Side-chain swaps in an antibody against glutaredoxin 2

A tryptophan in a surface loop is the landmark of this site on glutaredoxin 2 from Micrococcales. An arginine follows it in the chain, and a histidine loop and helical surfaces lie nearby. The binder is an antibody Fv. All structures and outcomes here are computed from a structural model, so they are plausible forecasts that no experiment has checked.

Target: MRRMTAPIGSPDVPAPPDVRVLLLERTGCHLCAEAREVLAGVCGPRGIRWVPVDVDESADLVAAYGELVPVVLVDGVPRGQWRIDPAKVAAAVDVTGS

Starting design: VH: QVQLQESGPGLVKPSETLSLTCTVSGFSINLYAWHWVRQAPGKGLEWLGVITFRGKTYYNTPFTSRLTISVDTSKNQFSLKLSSVTAADTAVYYCARGDDTAFQHWGQGTLVTVSS VL: EIVLTQSPDFQSVTPKEKVTITCRASQSVIKILHWYQQKPDQSPKLLIKHASTLLSGIPSRFSGSGSGTDFTLTINSLEAEDAATYYCQQVYDYPLTFGQGTKLEIK

Numbering is sequential along each chain. Binder residues are marked VH or VL, and unmarked residues belong to the target. At the start, VL surrounds Trp82 and reaches His30, VH covers the helices bearing Gly41 and Ala87, and both chains meet Arg83. Each trial alters the incumbent, the best design so far.

1. What follows from swapping VL tyrosine 92 to phenylalanine? The tyrosine rests against His30, and its backbone hydrogen-bonds to His30 and Arg83. Prediction: The modelled interface deteriorates sharply, and the starting design stays. The variant has no reliable placement on the target. Phenylalanine keeps the ring and backbone and lacks only the hydroxyl, so the original contacts do not explain a loss this large.

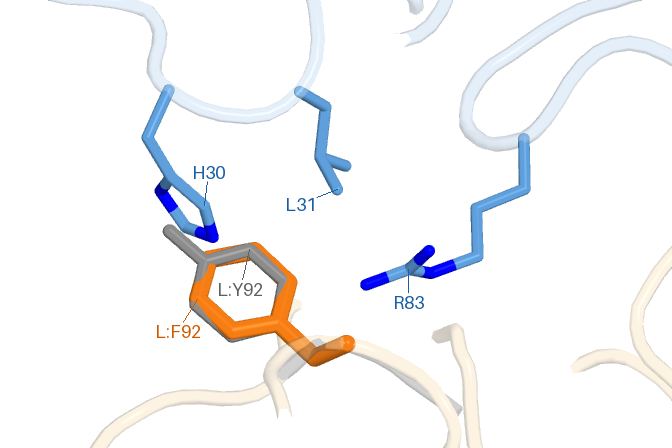
VL tyrosine 92 to phenylalanine near His30, Leu31 and Arg83, with the old side chain gray, the new one orange and target residues blue. Dashes in these pictures mark polar contacts in a single prediction; a bond that most other predictions lack is treated as absent in the text.

2. How does the design respond to swapping VH arginine 54 to glycine? This CDR-H2 arginine forms a salt bridge with Glu37, hydrogen-bonds to its backbone and lies against Gly41. Prediction: The modelled interface deteriorates greatly, and the swap is dropped. No dependable pose emerges. Removing the side chain probably uncovers this part of the helix, and glycine may also loosen the binder's loop.

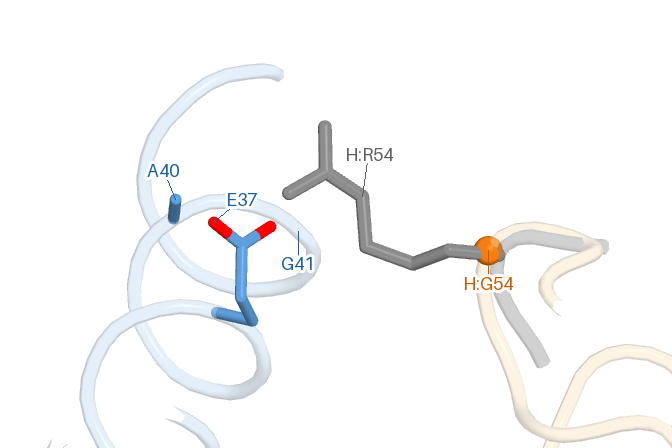
VH arginine 54 to glycine, overlaid on the earlier pose beside Glu37, Ala40 and Gly41.

3. What about VH arginine 54 to lysine, at the same contact with Glu37 and Gly41? Prediction: The modelled interface deteriorates, though less than with glycine, and arginine stays. Where the lysine sits is uncertain. A positive charge alone seems insufficient here, so the shape and packing of the side chain may matter.

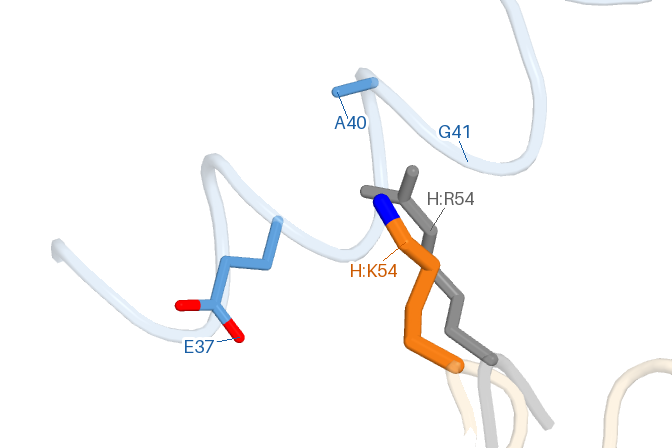
VH arginine 54 to lysine, with Glu37, Ala40 and Gly41.

4. What comes of swapping VH leucine 31 to aspartate? The leucine, in CDR-H1, touches Ala87 and Ala90 and shares a backbone-to-backbone hydrogen bond with Ala87. Prediction: There is a large deterioration in the modelled interface, so leucine remains. The complex takes no clear arrangement. A likely reason is that alanine methyl groups offer a carboxylate nothing in return for the water it must shed.

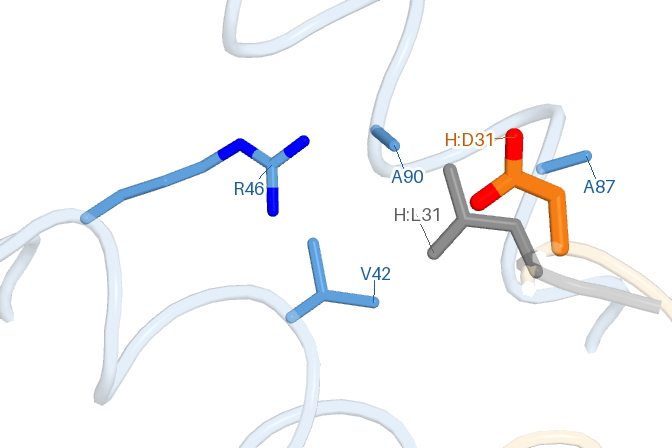
VH leucine 31 to aspartate, overlaid on the earlier pose near Val42, Arg46, Ala87 and Ala90.

5. What does swapping VL aspartate 93 to serine do? The aspartate, in CDR-L3, sits against His30 and hydrogen-bonds to it. Prediction: The modelled interface deteriorates severely, leaving the incumbent in place. The new contacts cannot be read with confidence. Serine can form hydrogen bonds too, but it is shorter and uncharged, which may make it a poorer partner for the histidine.

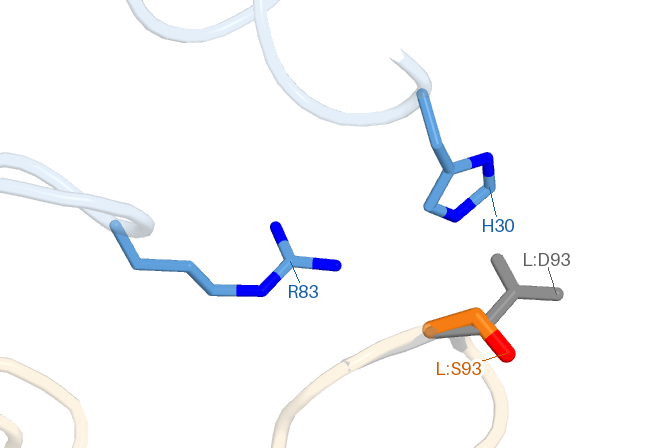
VL aspartate 93 to serine, overlaid on the earlier pose with His30 and Arg83.

6. What is the effect of swapping VH threonine 101 to glycine, where CDR-H3 leans on Arg83? Prediction: The modelled interface improves, and this variant becomes the incumbent. The glycine only grazes Arg83, but VL Tyr94 gains a hydrogen bond to that arginine. VH Leu31 trades Ala90 for Pro86, and VL Ile30 loses touch with Trp82. Removing the branched side chain may give Arg83 room to settle against VL.

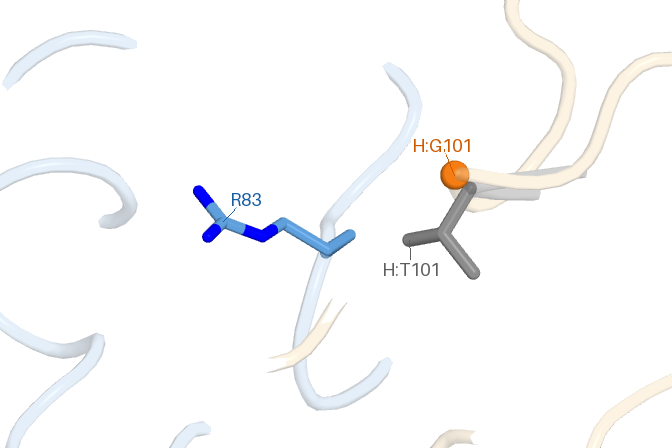
VH threonine 101 to glycine, beside Arg83.

7. How do VL isoleucine 32 to leucine, VL valine 91 to threonine and VL tyrosine 92 to lysine fare together? The isoleucine touches Trp82, the valine and tyrosine backbones hydrogen-bond to Arg83, and the tyrosine also holds His30. Prediction: The modelled interface deteriorates heavily, and the set is discarded. No trustworthy pose is found. Replacing an aromatic ring with a positive charge near His30 and Arg83 could be costly, but no single swap can be blamed.

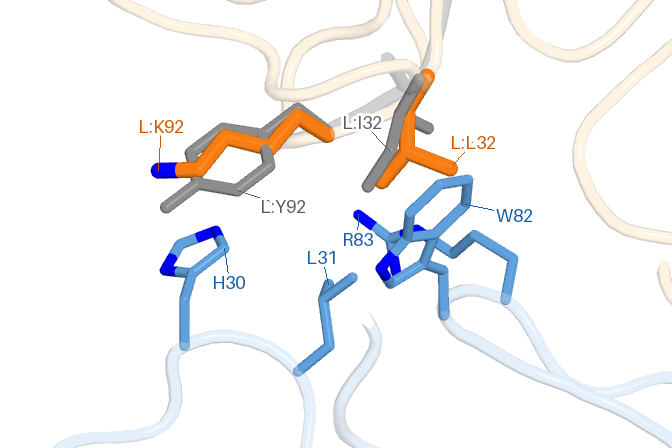
VL tyrosine 92 to lysine and VL isoleucine 32 to leucine, overlaid on the earlier pose with His30, Leu31, Trp82 and Arg83.

8. What happens with VH glycine 98 to glutamate, VL isoleucine 32 to leucine and VL threonine 53 to aspartate? The glycine only brushes Asp85, the isoleucine touches Trp82, and the threonine has no lasting target contact. Prediction: The modelled interface improves, and all three swaps enter the incumbent. VH Glu98 forms a salt bridge with Arg83, VL Leu32 reaches both Trp82 and the target's Leu31, and VL Asp53 finds no steady partner. VL Ile30 regains Trp82 and VL Val91 settles against Arg83, while VL Tyr92 loses its backbone bond to that arginine and VL Tyr94 its packing there. Charge pairing and a fuller hydrophobic fit may both help, though their shares cannot be separated.

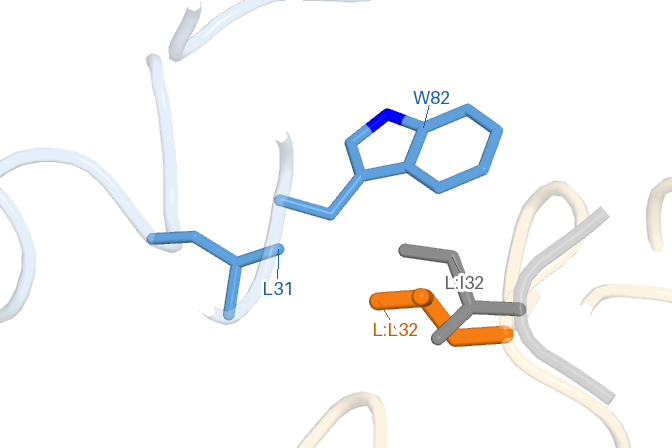
VL isoleucine 32 to leucine, with the target's Leu31 and Trp82.

9. What results from VH aspartate 100 to tryptophan, VL valine 91 to tryptophan and VL tyrosine 92 to proline? The aspartate pairs with Lys88 and makes a backbone hydrogen bond to the like-charged Asp85. The valine contacts Arg83 and the tyrosine His30, each through packing and a backbone bond. Prediction: The modelled interface deteriorates drastically, and none is kept. The binder's position is left unresolved. The tryptophans may crowd the site and proline may distort CDR-L3, but these effects are not tested apart.

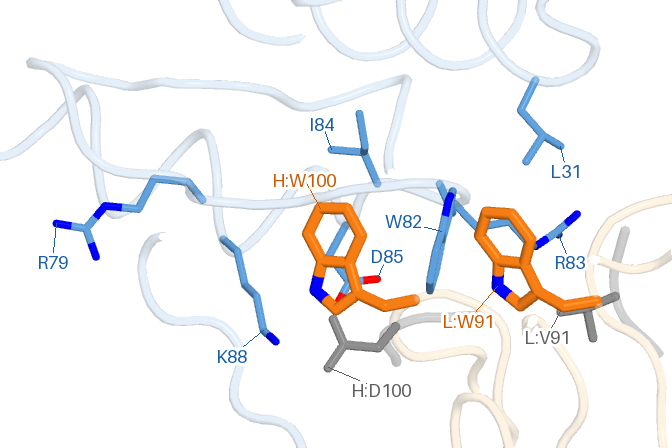
VH aspartate 100 to tryptophan and VL valine 91 to tryptophan, overlaid on the earlier pose near Trp82, Arg83, Asp85 and Lys88.

10. What if VH aspartate 100 to tryptophan comes with VL aspartate 53 to glutamine and VL leucine 96 to glutamine? VH Asp100 engages Asp85 and Lys88, VL Asp53 has no regular contact, and VL Leu96 just reaches Arg83. Prediction: The incumbent holds, as the modelled interface deteriorates steeply. The tryptophan lies against Lys88 without the salt bridge, and neither glutamine engages the target. The binder shifts, losing the VH Leu31 backbone bond to Ala87, the VH Glu98 bridge to Arg83 and the VL Val91 packing there. Bulk in place of charge at VH 100 is a plausible cause, though not an isolated one.

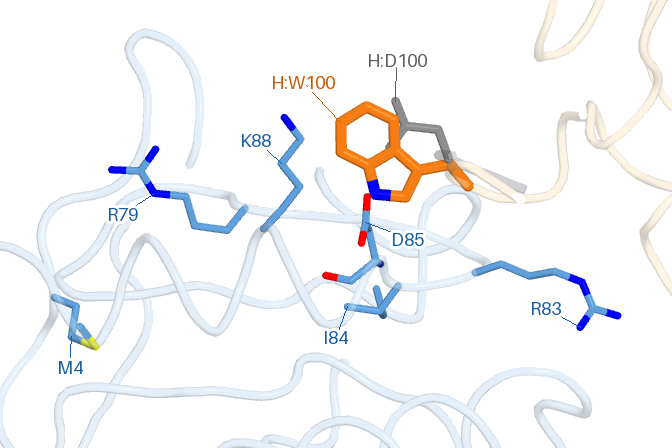
VH aspartate 100 to tryptophan, among target residues including Arg83, Asp85 and Lys88.

11. Where do VL leucine 32 to tyrosine, VL serine 52 to alanine and VL tyrosine 94 to leucine lead? The leucine nestles against the target's Leu31 and Trp82, the serine has no steady contact, and the tyrosine hydrogen-bonds to Arg83. Prediction: A large deterioration of the modelled interface rules out the set. The variant cannot be placed reliably. Tyrosine may be too big beside Trp82, and a leucine side chain cannot hydrogen-bond to Arg83; either could contribute.

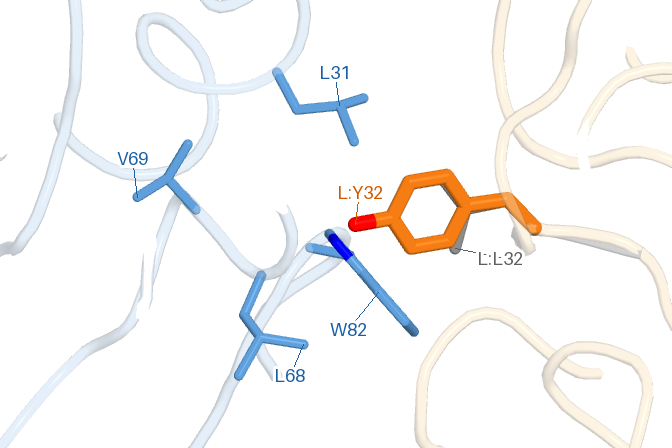
VL leucine 32 to tyrosine, overlaid on the earlier pose with the target's Leu31, Leu68, Val69 and Trp82.

12. What does swapping VH glutamate 98 to phenylalanine bring, at the salt bridge with Arg83? Prediction: The modelled interface deteriorates sharply, and glutamate stays. The ring scarcely meets Arg83, the binder moves, and the arginine loses its packing with VL Val91 and its hydrogen bond with VL Tyr94. This lone swap suggests that lost charge, added bulk or both unsettle the residues around Arg83.

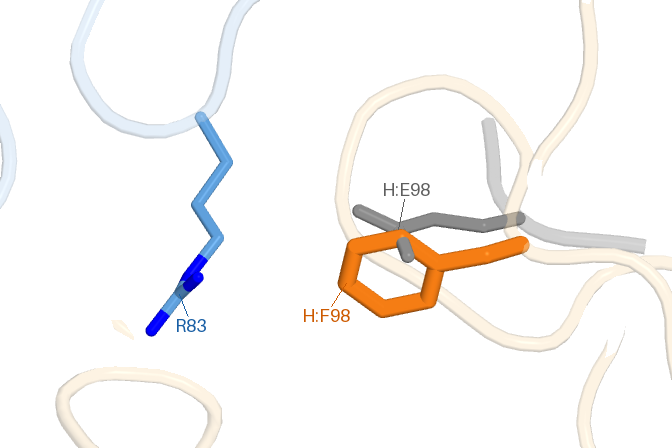
VH glutamate 98 to phenylalanine, beside Arg83.

13. How does the design take VH threonine 52 to asparagine, VH glutamate 98 to tyrosine and VL aspartate 53 to histidine? Of these, only the glutamate has a steady partner, Arg83. Prediction: The modelled interface deteriorates greatly, and the incumbent is unchanged. The tyrosine rests on Arg83, the histidine skims Met1, and the asparagine makes no lasting contact. VL Tyr92 recovers its backbone bond to Arg83, but the VL Val91 packing and VL Tyr94 bond there disappear, as does the VH Leu31 bond to Ala87. The echo of trial 12 suggests that a ring suits VH 98 poorly, although the other swaps may contribute.

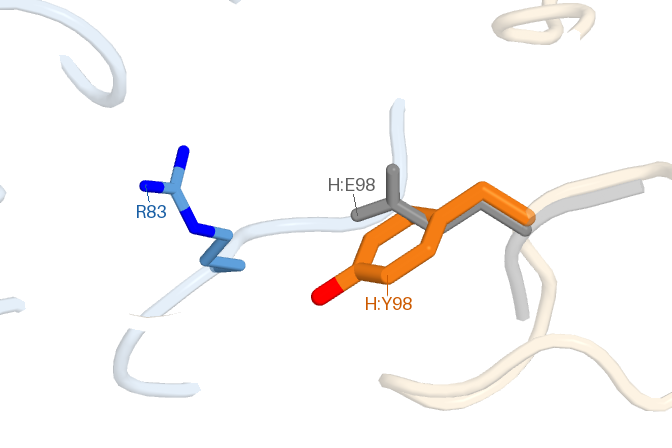
VH glutamate 98 to tyrosine, beside Arg83.

14. What follows from VH phenylalanine 53 to tyrosine, VL leucine 54 to phenylalanine and VL aspartate 93 to asparagine? VH Phe53 covers Val38, Gly41, Val42 and Pro86, the leucine has no regular contact, and the aspartate hydrogen-bonds to His30. Prediction: The modelled interface deteriorates severely, and all three are dropped. The tyrosine bonds to the Val38 backbone and keeps Gly41 and Pro86, but no longer packs against the valines. The asparagine hardly reaches His30, and VL Phe54 finds no partner. A hydroxyl in a nonpolar patch and a looser hold on His30 are both possible causes.

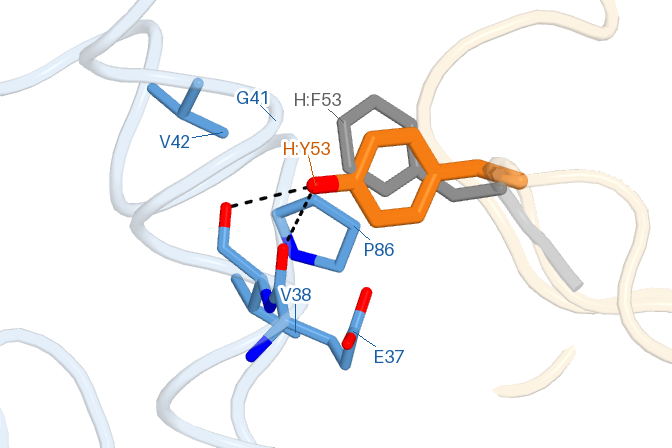
VH phenylalanine 53 to tyrosine, with Glu37, Val38, Gly41, Val42 and Pro86.

15. What comes of swapping VL leucine 96 to phenylalanine, where CDR-L3 makes only glancing contact with Arg83? Prediction: The modelled interface improves, and the swap joins the incumbent. The ring lies against Arg83, VL Tyr92 regains its backbone bond to that residue, VL Tyr94 adds a hydrogen bond to Glu34, and VH Arg54 presses against Glu37. The VH Glu98 salt bridge is lost. Aromatic faces pair well with arginine, and this one probably fills space that leucine leaves open.

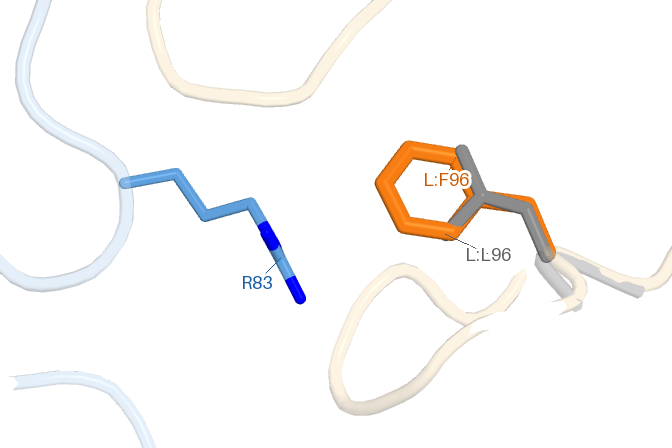
VL leucine 96 to phenylalanine, beside Arg83.

16. What is the effect of swapping VH arginine 54 to leucine? The arginine now runs along Glu37, Ala40 and Gly41 and forms a salt bridge with Glu37. Prediction: The modelled interface is essentially unchanged, and the incumbent keeps arginine. Leucine touches Glu37 while VH Lys56 takes over the salt bridge, and VH Leu31 trades Ala90 for Pro86. Packing at VH 54 may be enough when a neighbour supplies the charge, though the glycine and lysine results come from an earlier design.

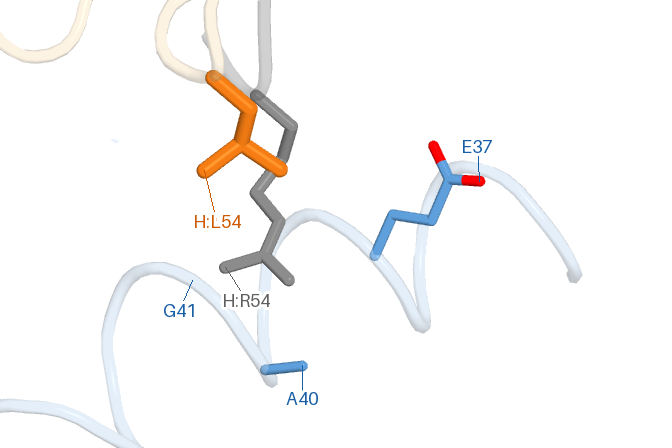
VH arginine 54 to leucine, with Glu37, Ala40 and Gly41.

The best design is the one from trial 15. It carries VH glycine 98 to glutamate, VH threonine 101 to glycine, VL isoleucine 32 to leucine, VL threonine 53 to aspartate and VL leucine 96 to phenylalanine. Its modelled interface improves greatly on the start and is predicted with confidence.

Final design: VH: QVQLQESGPGLVKPSETLSLTCTVSGFSINLYAWHWVRQAPGKGLEWLGVITFRGKTYYNTPFTSRLTISVDTSKNQFSLKLSSVTAADTAVYYCAREDDGAFQHWGQGTLVTVSS VL: EIVLTQSPDFQSVTPKEKVTITCRASQSVIKLLHWYQQKPDQSPKLLIKHASDLLSGIPSRFSGSGSGTDFTLTINSLEAEDAATYYCQQVYDYPFTFGQGTKLEIK

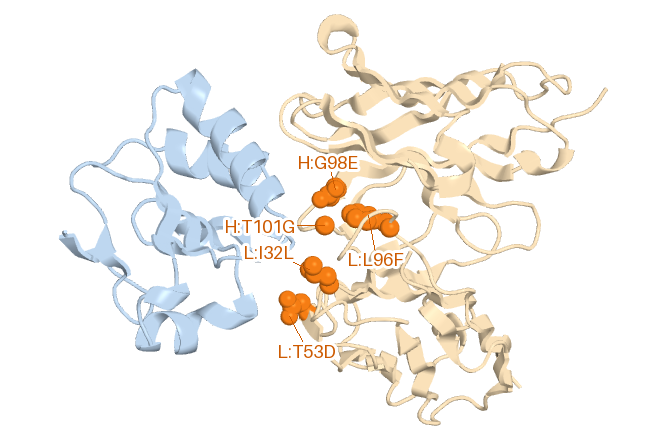
The whole final complex, with the target pale blue, the binder pale orange and side chains that differ from the start as orange spheres.

What does this target want from a binder? The predictions favor a close fit around Arg83: glycine at VH 101, phenylalanine at VL 96, a hydrogen-bonding tyrosine at VL 94 and backbone bonds from VL Val91 and VL Tyr92. They prefer glutamate to an aromatic ring at VH 98, although its salt bridge is absent from the final model. Trp82 is met by VL Ile30, VL Lys31, VL His50 and an aliphatic side chain at VL 32, and His30 by VL Tyr92 and VL Asp93.

Along the helices, the predictions favor nonpolar side chains at VH 31 and VH 53, aspartate at VH 100 facing Lys88, and arginine at VH 54, where leucine does about as well in the final design. They disfavor aspartate at VH 31, glycine or lysine at VH 54, and even the modest changes to phenylalanine at VL 92 or serine at VL 93. Tryptophan at VH 100 or VL 91 and tyrosine at VH 53 or VL 32 also look unfavorable, but that evidence comes only from combined swaps.